# Substitutions in a nanobody directed at an invasion-associated locus B family protein

The target is an invasion-associated locus B family protein from Alphaproteobacteria.

Target sequence: MSILPARTFLTGLGAVAFAIATLPAGAQQTSPARSTHGAWSIICDIPAGATGEQCVMMQNVVAEDRPEVGLSVVVLKTADNKAEILRVLAPLGVLLPNGLGLNVDGKDIGRAYFVRCFQDGCYAEVILEEPLLETLKTGTSATFIVFQTPEEGIGIPVDLKGFGEGFAALP

Starting nanobody, numbered sequentially along the chain: EVQLVESGGGLVQPGRSLTLSCAASGSSLSNSWSGWYRQAPGKQRELVAAILNFLIRSADSVKGRFTISRDNAKNSIYLQMNSLRPEDTALYYCARRDLINIDPLYWGQGTQVTVSS

A model of the two together, with the target as the first chain:
Amino acid sequence: MSILPARTFLTGLGAVAFAIATLPAGAQQTSPARSTHGAWSIICDIPAGATGEQCVMMQNVVAEDRPEVGLSVVVLKTADNKAEILRVLAPLGVLLPNGLGLNVDGKDIGRAYFVRCFQDGCYAEVILEEPLLETLKTGTSATFIVFQTPEEGIGIPVDLKGFGEGFAALP
Amino acid sequence: EVQLVESGGGLVQPGRSLTLSCAASGSSLSNSWSGWYRQAPGKQRELVAAILNFLIRSADSVKGRFTISRDNAKNSIYLQMNSLRPEDTALYYCARRDLINIDPLYWGQGTQVTVSS
Repeated sequence: MSILPARTFLTGLGAVAFAIATLPAGAQQTSPARSTHGAWSIICDIPAGATGEQCVMMQNVVAEDRPEVGLSVVVLKTADNKAEILRVLAPLGVLLPNGLGLNVDGKDIGRAYFVRCFQDGCYAEVILEEPLLETLKTGTSATFIVFQTPEEGIGIPVDLKGFGEGFAALP
Repeated sequence: EVQLVESGGGLVQPGRSLTLSCAASGSSLSNSWSGWYRQAPGKQRELVAAILNFLIRSADSVKGRFTISRDNAKNSIYLQMNSLRPEDTALYYCARRDLINIDPLYWGQGTQVTVSS
């Protein structure tokens, strides 16, 4: 690198340009989130074939005593910017008809149903209509219930701290 | 433009180890599902292991032998393959799934692993 000043000080190294960017986090740097809001991160990237950046709000969680049962929870806007979607990636081997249960602060909110499975997992989605969005913005804790058998679900806690701020920051 | 470049394949004897590397440019691997797939002759391409942050998925056939990891500073993922068997012979591909458009996987060119005595 023949231009040291740009690396170091325009936007902070590691900086780097980031726009810039946020700074490092050790040997397993988890990613430069655009911003972090409580338990939620705004993550931005340029999709393949696109010229512009797109962003999601994300939290990854695992079951307390079953680290192999993990969820990636994402809030995104549709390409036409007319809807917001809560999308959850769950592991393979779940009961598809049961969907994912959702509980917020002890209250049963309903279910998000699976729309597609790939070899890396199954995706469930629900549109964030205003009542659901308000529930998530004002809640403290959510629990997703993953059903591996008809009789038993596994509760996976999701922290709602920062959800409202993160949602407002989502471009 | 996203590019994925695999390396580290080769010919090895059964029971030995090999490390595959995949370097990405044009996009970060840190917060997208990315991973390794393989295709043996005459078979469909199958998932070997995928990683999203601390969430890991591995095929049952490689659990305990293969480990996926990520180095965000190098924008790279790795596949450590131990106790290799002839049935692990395949073309190994790095792949990535976009955060928003999840339908297509985006692929590297592949690196050949051949396990033969």

No experiment stands behind the structures or binding outcomes described here; all are predictions.

## 1. N31->I

Binder N31, in CDR1, rests against target I43. When N31->I is introduced into the starting design, predicted binding is greatly weakened, and the parent is kept.

The isoleucine touches target I43 and D45. Some contacts appear elsewhere, but binder S27 loses its hydrogen bond to target D45, and binder F54 leaves target V61 and V62. Such scattered changes suggest that this parent cannot fit the branched side chain without shifting on the target.

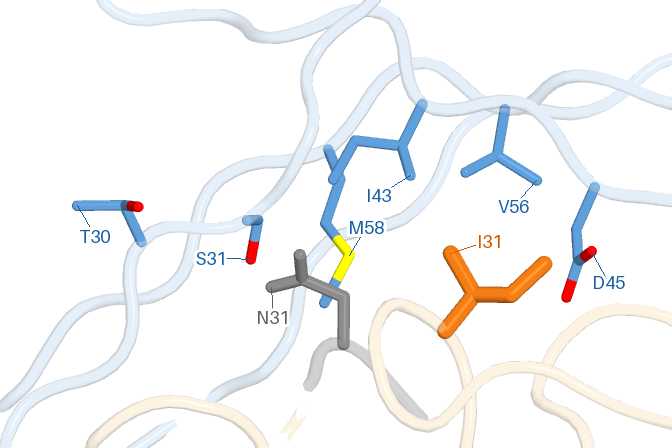
N31->I near target I43 and D45, with the old side chain in gray, the new one in orange and target residues in blue. Throughout, dashed lines are the polar contacts of just the one model drawn; the text follows the consensus of the predictions, so the two can differ.

## 2. I100->N

In CDR3, binder I100 lies against target Q54 and V56 and forms a backbone hydrogen bond with target R87. The prediction for I100->N is unfavorable, so isoleucine stays.

Asparagine keeps the backbone bond and the contact with target Q54 but loses V56. A polar amide is probably a poor partner for that nonpolar strand residue.

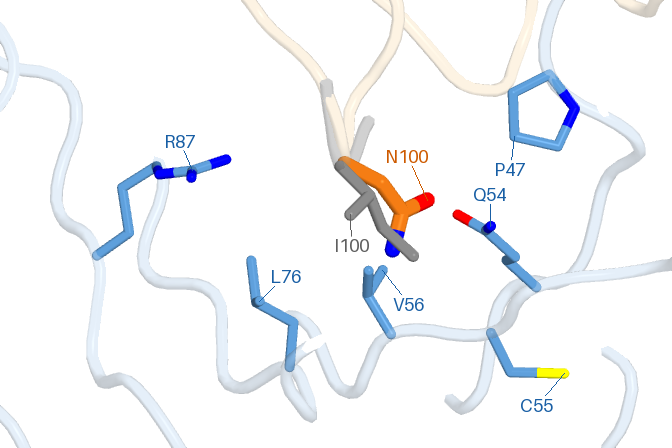
I100->N beside target Q54, V56 and R87.

## 3. A50->L

Binder A50, in CDR2, has no consistent contact with the target. With A50->L in the binder, predicted affinity falls, and the substitution is dropped.

Leucine reaches target D120, while binder F54 loses target V61 and binder L55 loses target N60 and S72. The added bulk may displace CDR2, and placing a hydrocarbon beside a carboxylate would offer little in return.

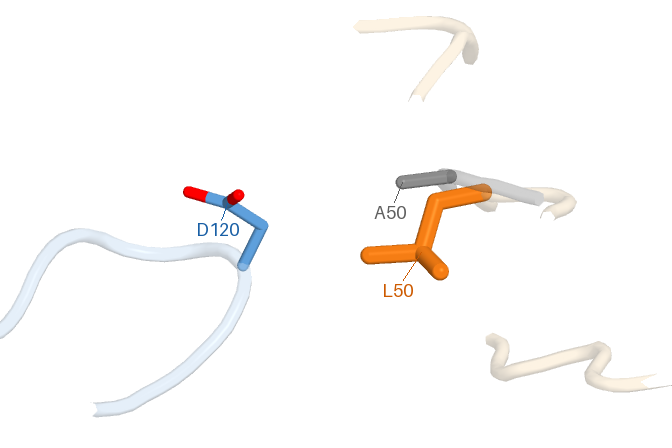
A50->L with target D120.

## 4. I100->T

This round returns to binder I100 and its contacts with target Q54, V56 and R87. When I100->T is introduced into the parent, modelled binding is essentially unchanged, and the parent is retained.

Threonine keeps the backbone bond to target R87 and, like asparagine, loses V56. However, it adds a hydrogen bond to target Q54 and shares the beta branching of isoleucine. Either feature could explain why it is tolerated where asparagine is not.

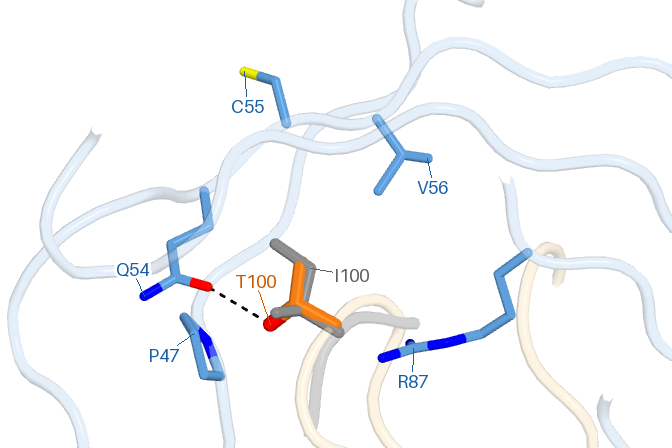
I100->T beside target Q54, V56 and R87.

## 5. R97->V

Binder R97, in CDR3, lies against target F118 and forms a salt bridge with target D120. R97->V is predicted to be strongly unfavorable and is discarded.

The variant cannot be placed reliably on the target, so its contacts are unknown. Valine lacks both the reach and the charge of arginine, which suggests that an anchor has been removed.

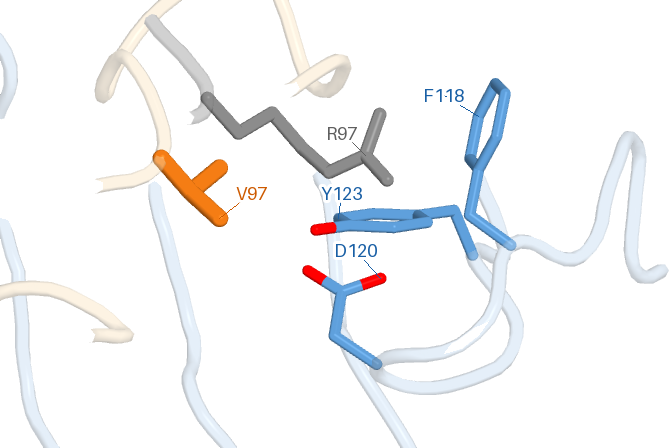
R97->V with target F118, D120 and Y123.

## 6. F54->W

In CDR2, binder F54 covers target N60, V61 and V62. With F54->W in place, computed affinity falls, so phenylalanine remains.

Tryptophan touches the same strand residues, and the contacts do not explain the loss. The larger ring may simply fit less comfortably.

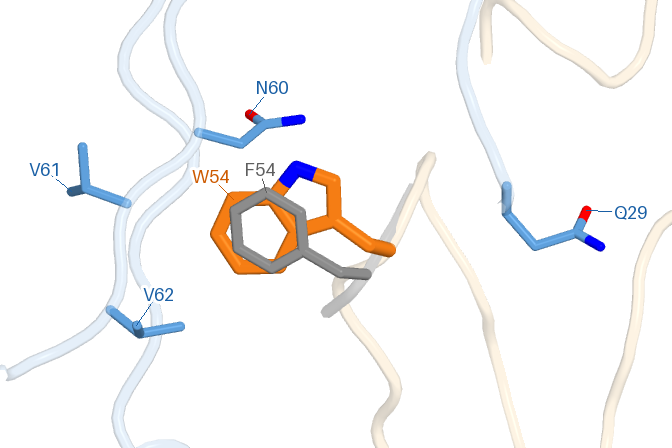
F54->W alongside target N60, V61 and V62.

## 7. R97->N

Binder R97, the partner of target F118 and D120, is now exchanged for a polar residue. When R97->N is introduced, predicted binding is greatly weakened, and the parent stands.

Again no dependable binding geometry emerges. Since both valine and asparagine fail, the position probably requires the length of arginine, its positive charge, or both.

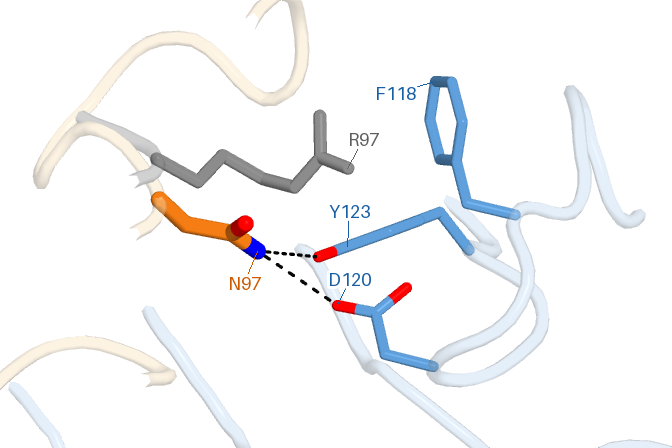
R97->N with target F118, D120 and Y123.

## 8. S27->F

Binder S27, in CDR1, donates a hydrogen bond to target D45. S27->F has no appreciable predicted effect and is not carried forward.

Phenylalanine gives up that bond and only grazes target D45 and I46. The position appears to be peripheral, with room for a ring and little dependence on the serine hydroxyl.

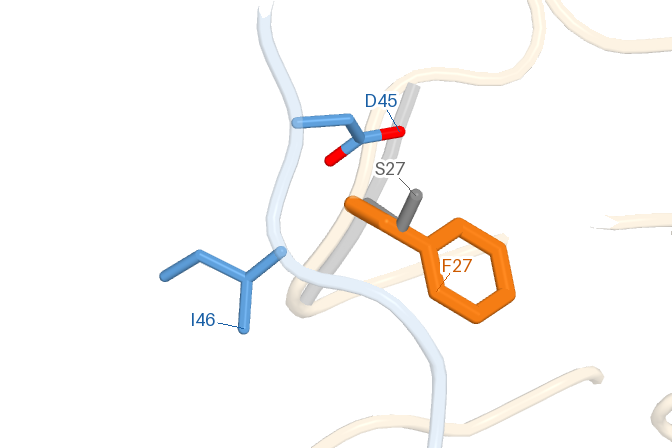
S27->F near target D45 and I46.

## 9. W33->I

Binder W33, in CDR1, leans on target L89. With W33->I in the binder, predicted affinity rises, and this variant becomes the parent.

Isoleucine keeps target L89 and also meets D120. Binder S30 gains a backbone hydrogen bond to target S31, while binder N31 bonds to the backbone of target C44 and touches D45. In exchange, binder F54 loses target V61 and V62, and binder L99 loses target I43. Removing the bulky indole plausibly lets CDR1 settle against the target strand that carries C44 and D45.

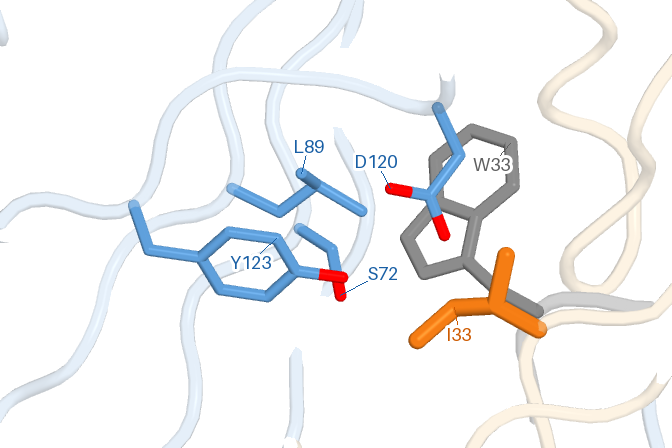
W33->I among target S72, L89, D120 and Y123.

## 10. R97->V

In the new parent, binder R97 contacts target F118 and D120 and retains its salt bridge to the latter. When R97->V is introduced here, modelled binding is greatly weakened, so arginine is kept.

As before, the variant has no trustworthy placement. The altered CDR1 evidently cannot compensate for the loss of this arginine.

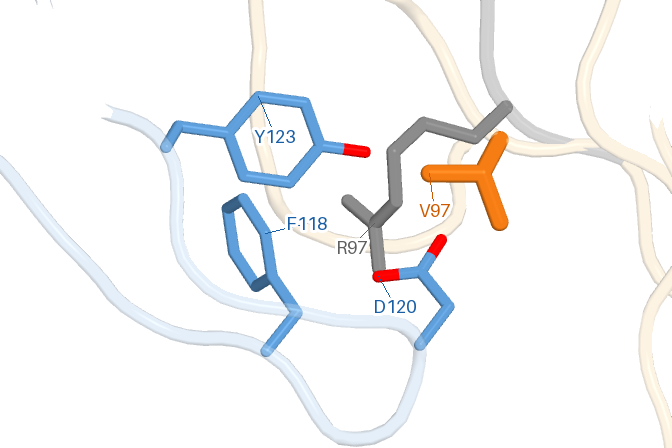
R97->V, with the variant overlaid on the earlier design's pose, near target F118, D120 and Y123.

## 11. I33->T

Binder I33 touches target L89 and D120. The prediction for I33->T is neutral, and isoleucine remains in the parent.

Threonine keeps target D120 but loses L89. Binder S28, S30 and N31 lose hydrogen bonds to the target, whereas binder F54 recovers target V61 and V62 and binder R57 meets target D120. These changes may cancel. The similar results for threonine and isoleucine suggest that compact size matters more here than hydrophobicity.

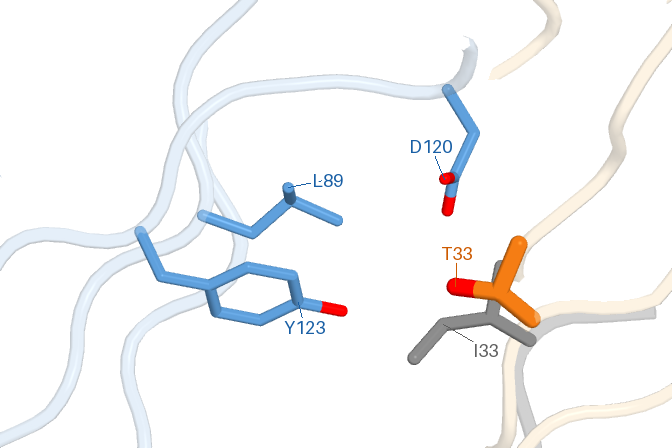
I33->T near target L89, D120 and Y123.

## 12. N31->I

Binder N31 now touches target I43 and D45 and hydrogen bonds to the backbone of target C44. With N31->I in this parent, predicted affinity rises, and N31->I + W33->I is carried forward.

Isoleucine lies against target I43 and D45, and binder R97 gains contact with target Y123. The bond to target C44 disappears, as do the polar links from binder S27 and R96 to target D45 and from binder N53 to target S31. Nonpolar contact along the strand may outweigh these losses.

The same substitution is strongly unfavorable in round 1, and the two parents differ only at position 33. Its benefit therefore depends on that neighbor, perhaps because replacing tryptophan gives CDR1 the freedom to seat I31.

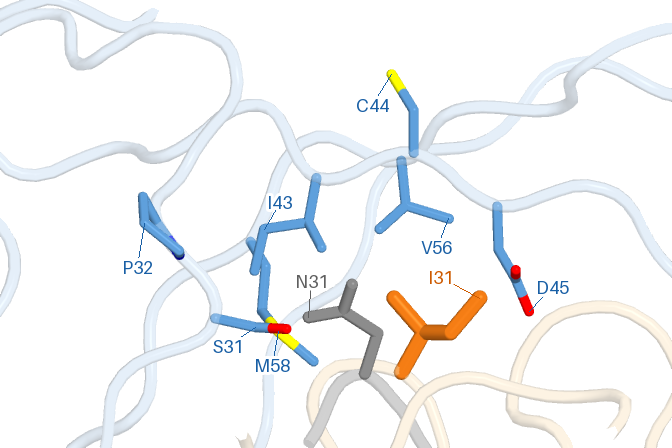
N31->I beside target I43, C44, D45 and V56.

## 13. S30->R

Binder S30, in CDR1, makes only glancing contact with target S31, I43 and M58. When S30->R is introduced, computed binding is essentially unchanged, and serine stays.

Arginine merely brushes target S31, P32 and I43. It finds no acidic partner, which probably explains why its charge and length add nothing.

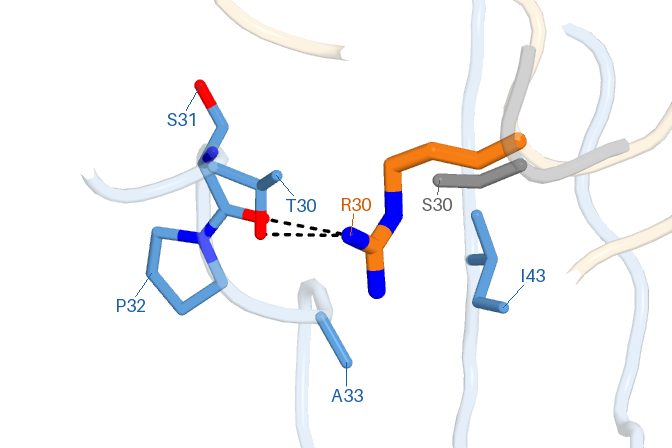
S30->R near target S31, P32 and I43.

## 14. D103->E

Binder D103, in CDR3, forms a salt bridge with target R116. D103->E is predicted to have little or no effect and is not adopted.

Glutamate preserves the bridge, and binder D98 gains a hydrogen bond to the backbone of target A48. The flexible target arginine can presumably meet a carboxylate at either length.

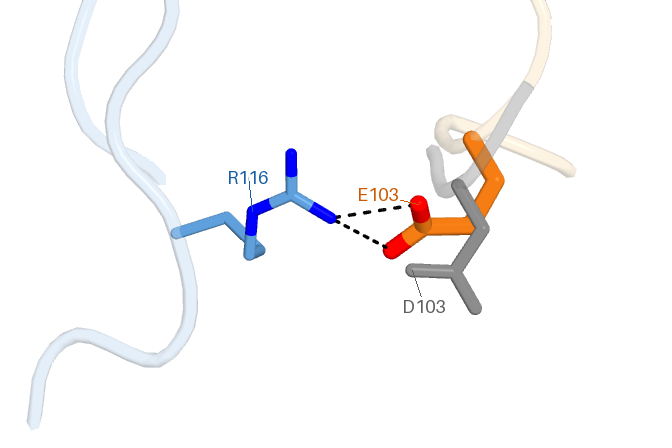
D103->E with target R116.

## 15. N101->D

Binder N101, also in CDR3, has only marginal contact with target R87. With N101->D in the binder, predicted affinity holds, and the parent is unchanged.

Aspartate is just as loosely associated with target R87 and forms no salt bridge. The charges are complementary, but their geometry seems unsuitable for pairing.

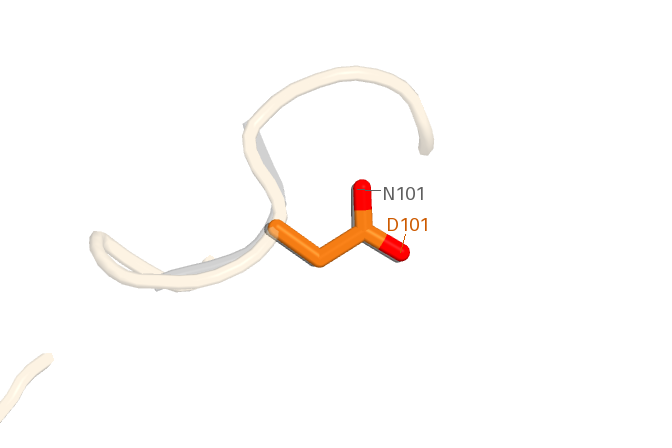
N101->D, with no target residue near enough to be drawn.

## 16. N53->D

In CDR2, binder N53 lightly skims target Q29 and N60. When N53->D is introduced, predicted binding is improved, and N31->I + W33->I + N53->D becomes the parent.

Aspartate sits against target N60 and hydrogen bonds to it, while binder D98 gains a bond to the backbone of target A48. A carboxylate is a strong hydrogen bond acceptor, and it probably turns a loose encounter into a defined interaction without adding bulk.

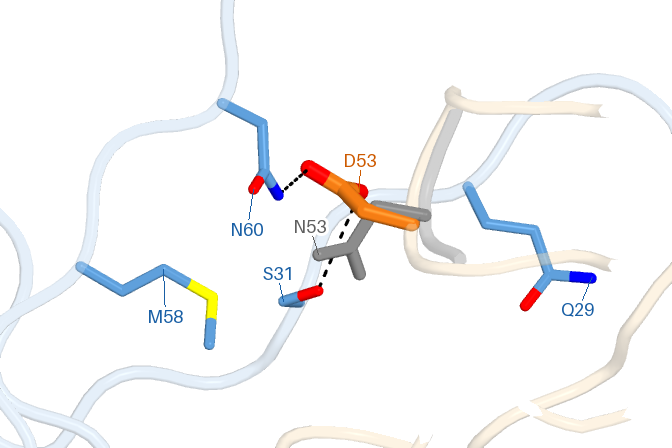
N53->D among target Q29, S31, M58 and N60.

## 17. L105->I

Binder L105, in CDR3, makes no lasting contact with the target. L105->I is neutral in the prediction, so leucine is retained.

Isoleucine likewise stays off the interface. Binder R97 loses its close packing with target D120, and binder D98 its bond to target A48, apparently at little cost.

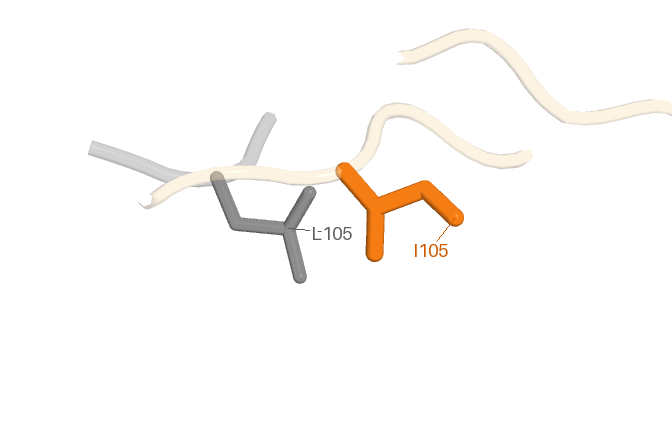
L105->I, with no target residue close enough to appear.

## The final design and what the target favors

The best design is N31->I + W33->I + N53->D. It is predicted to bind far better than the starting nanobody, and its interface is modelled with confidence.

Final sequence: EVQLVESGGGLVQPGRSLTLSCAASGSSLSISISGWYRQAPGKQRELVAAILDFLIRSADSVKGRFTISRDNAKNSIYLQMNSLRPEDTALYYCARRDLINIDPLYWGQGTQVTVSS

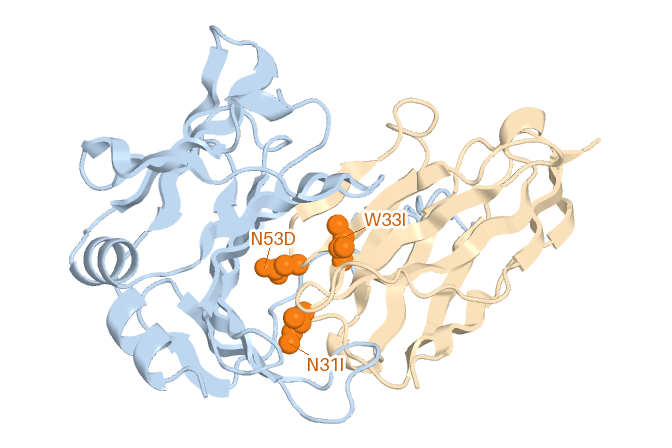
The final complex, with the target in pale blue, the binder in pale orange and the side chains that differ from the start as orange spheres.

The predictions most clearly favor arginine at binder position 97, where it pairs with target D120 and lies against F118 and Y123. Elsewhere in CDR3, they favor a beta-branched residue at 100, facing target Q54, and accept either acidic residue at 103, facing target R116. Binder L99 and I102 engage target R87 and Y123, and binder framework residues Y37, R45 and L47 meet target Q119, although no round tests these positions.

In CDR1, the predictions favor a compact residue at 33 and, with isoleucine there, another isoleucine at 31 against target I43, C44, D45 and V56. In CDR2, they favor aspartate at 53, which joins binder F54 and L55 around target N60. The substitutions tried at binder positions 27, 30, 101 and 105 make little difference.

The binder changes predicted to be harmful are a short neutral residue at 97, asparagine at 100, extra bulk at 50 or 54, and isoleucine at 31 while tryptophan still occupies 33.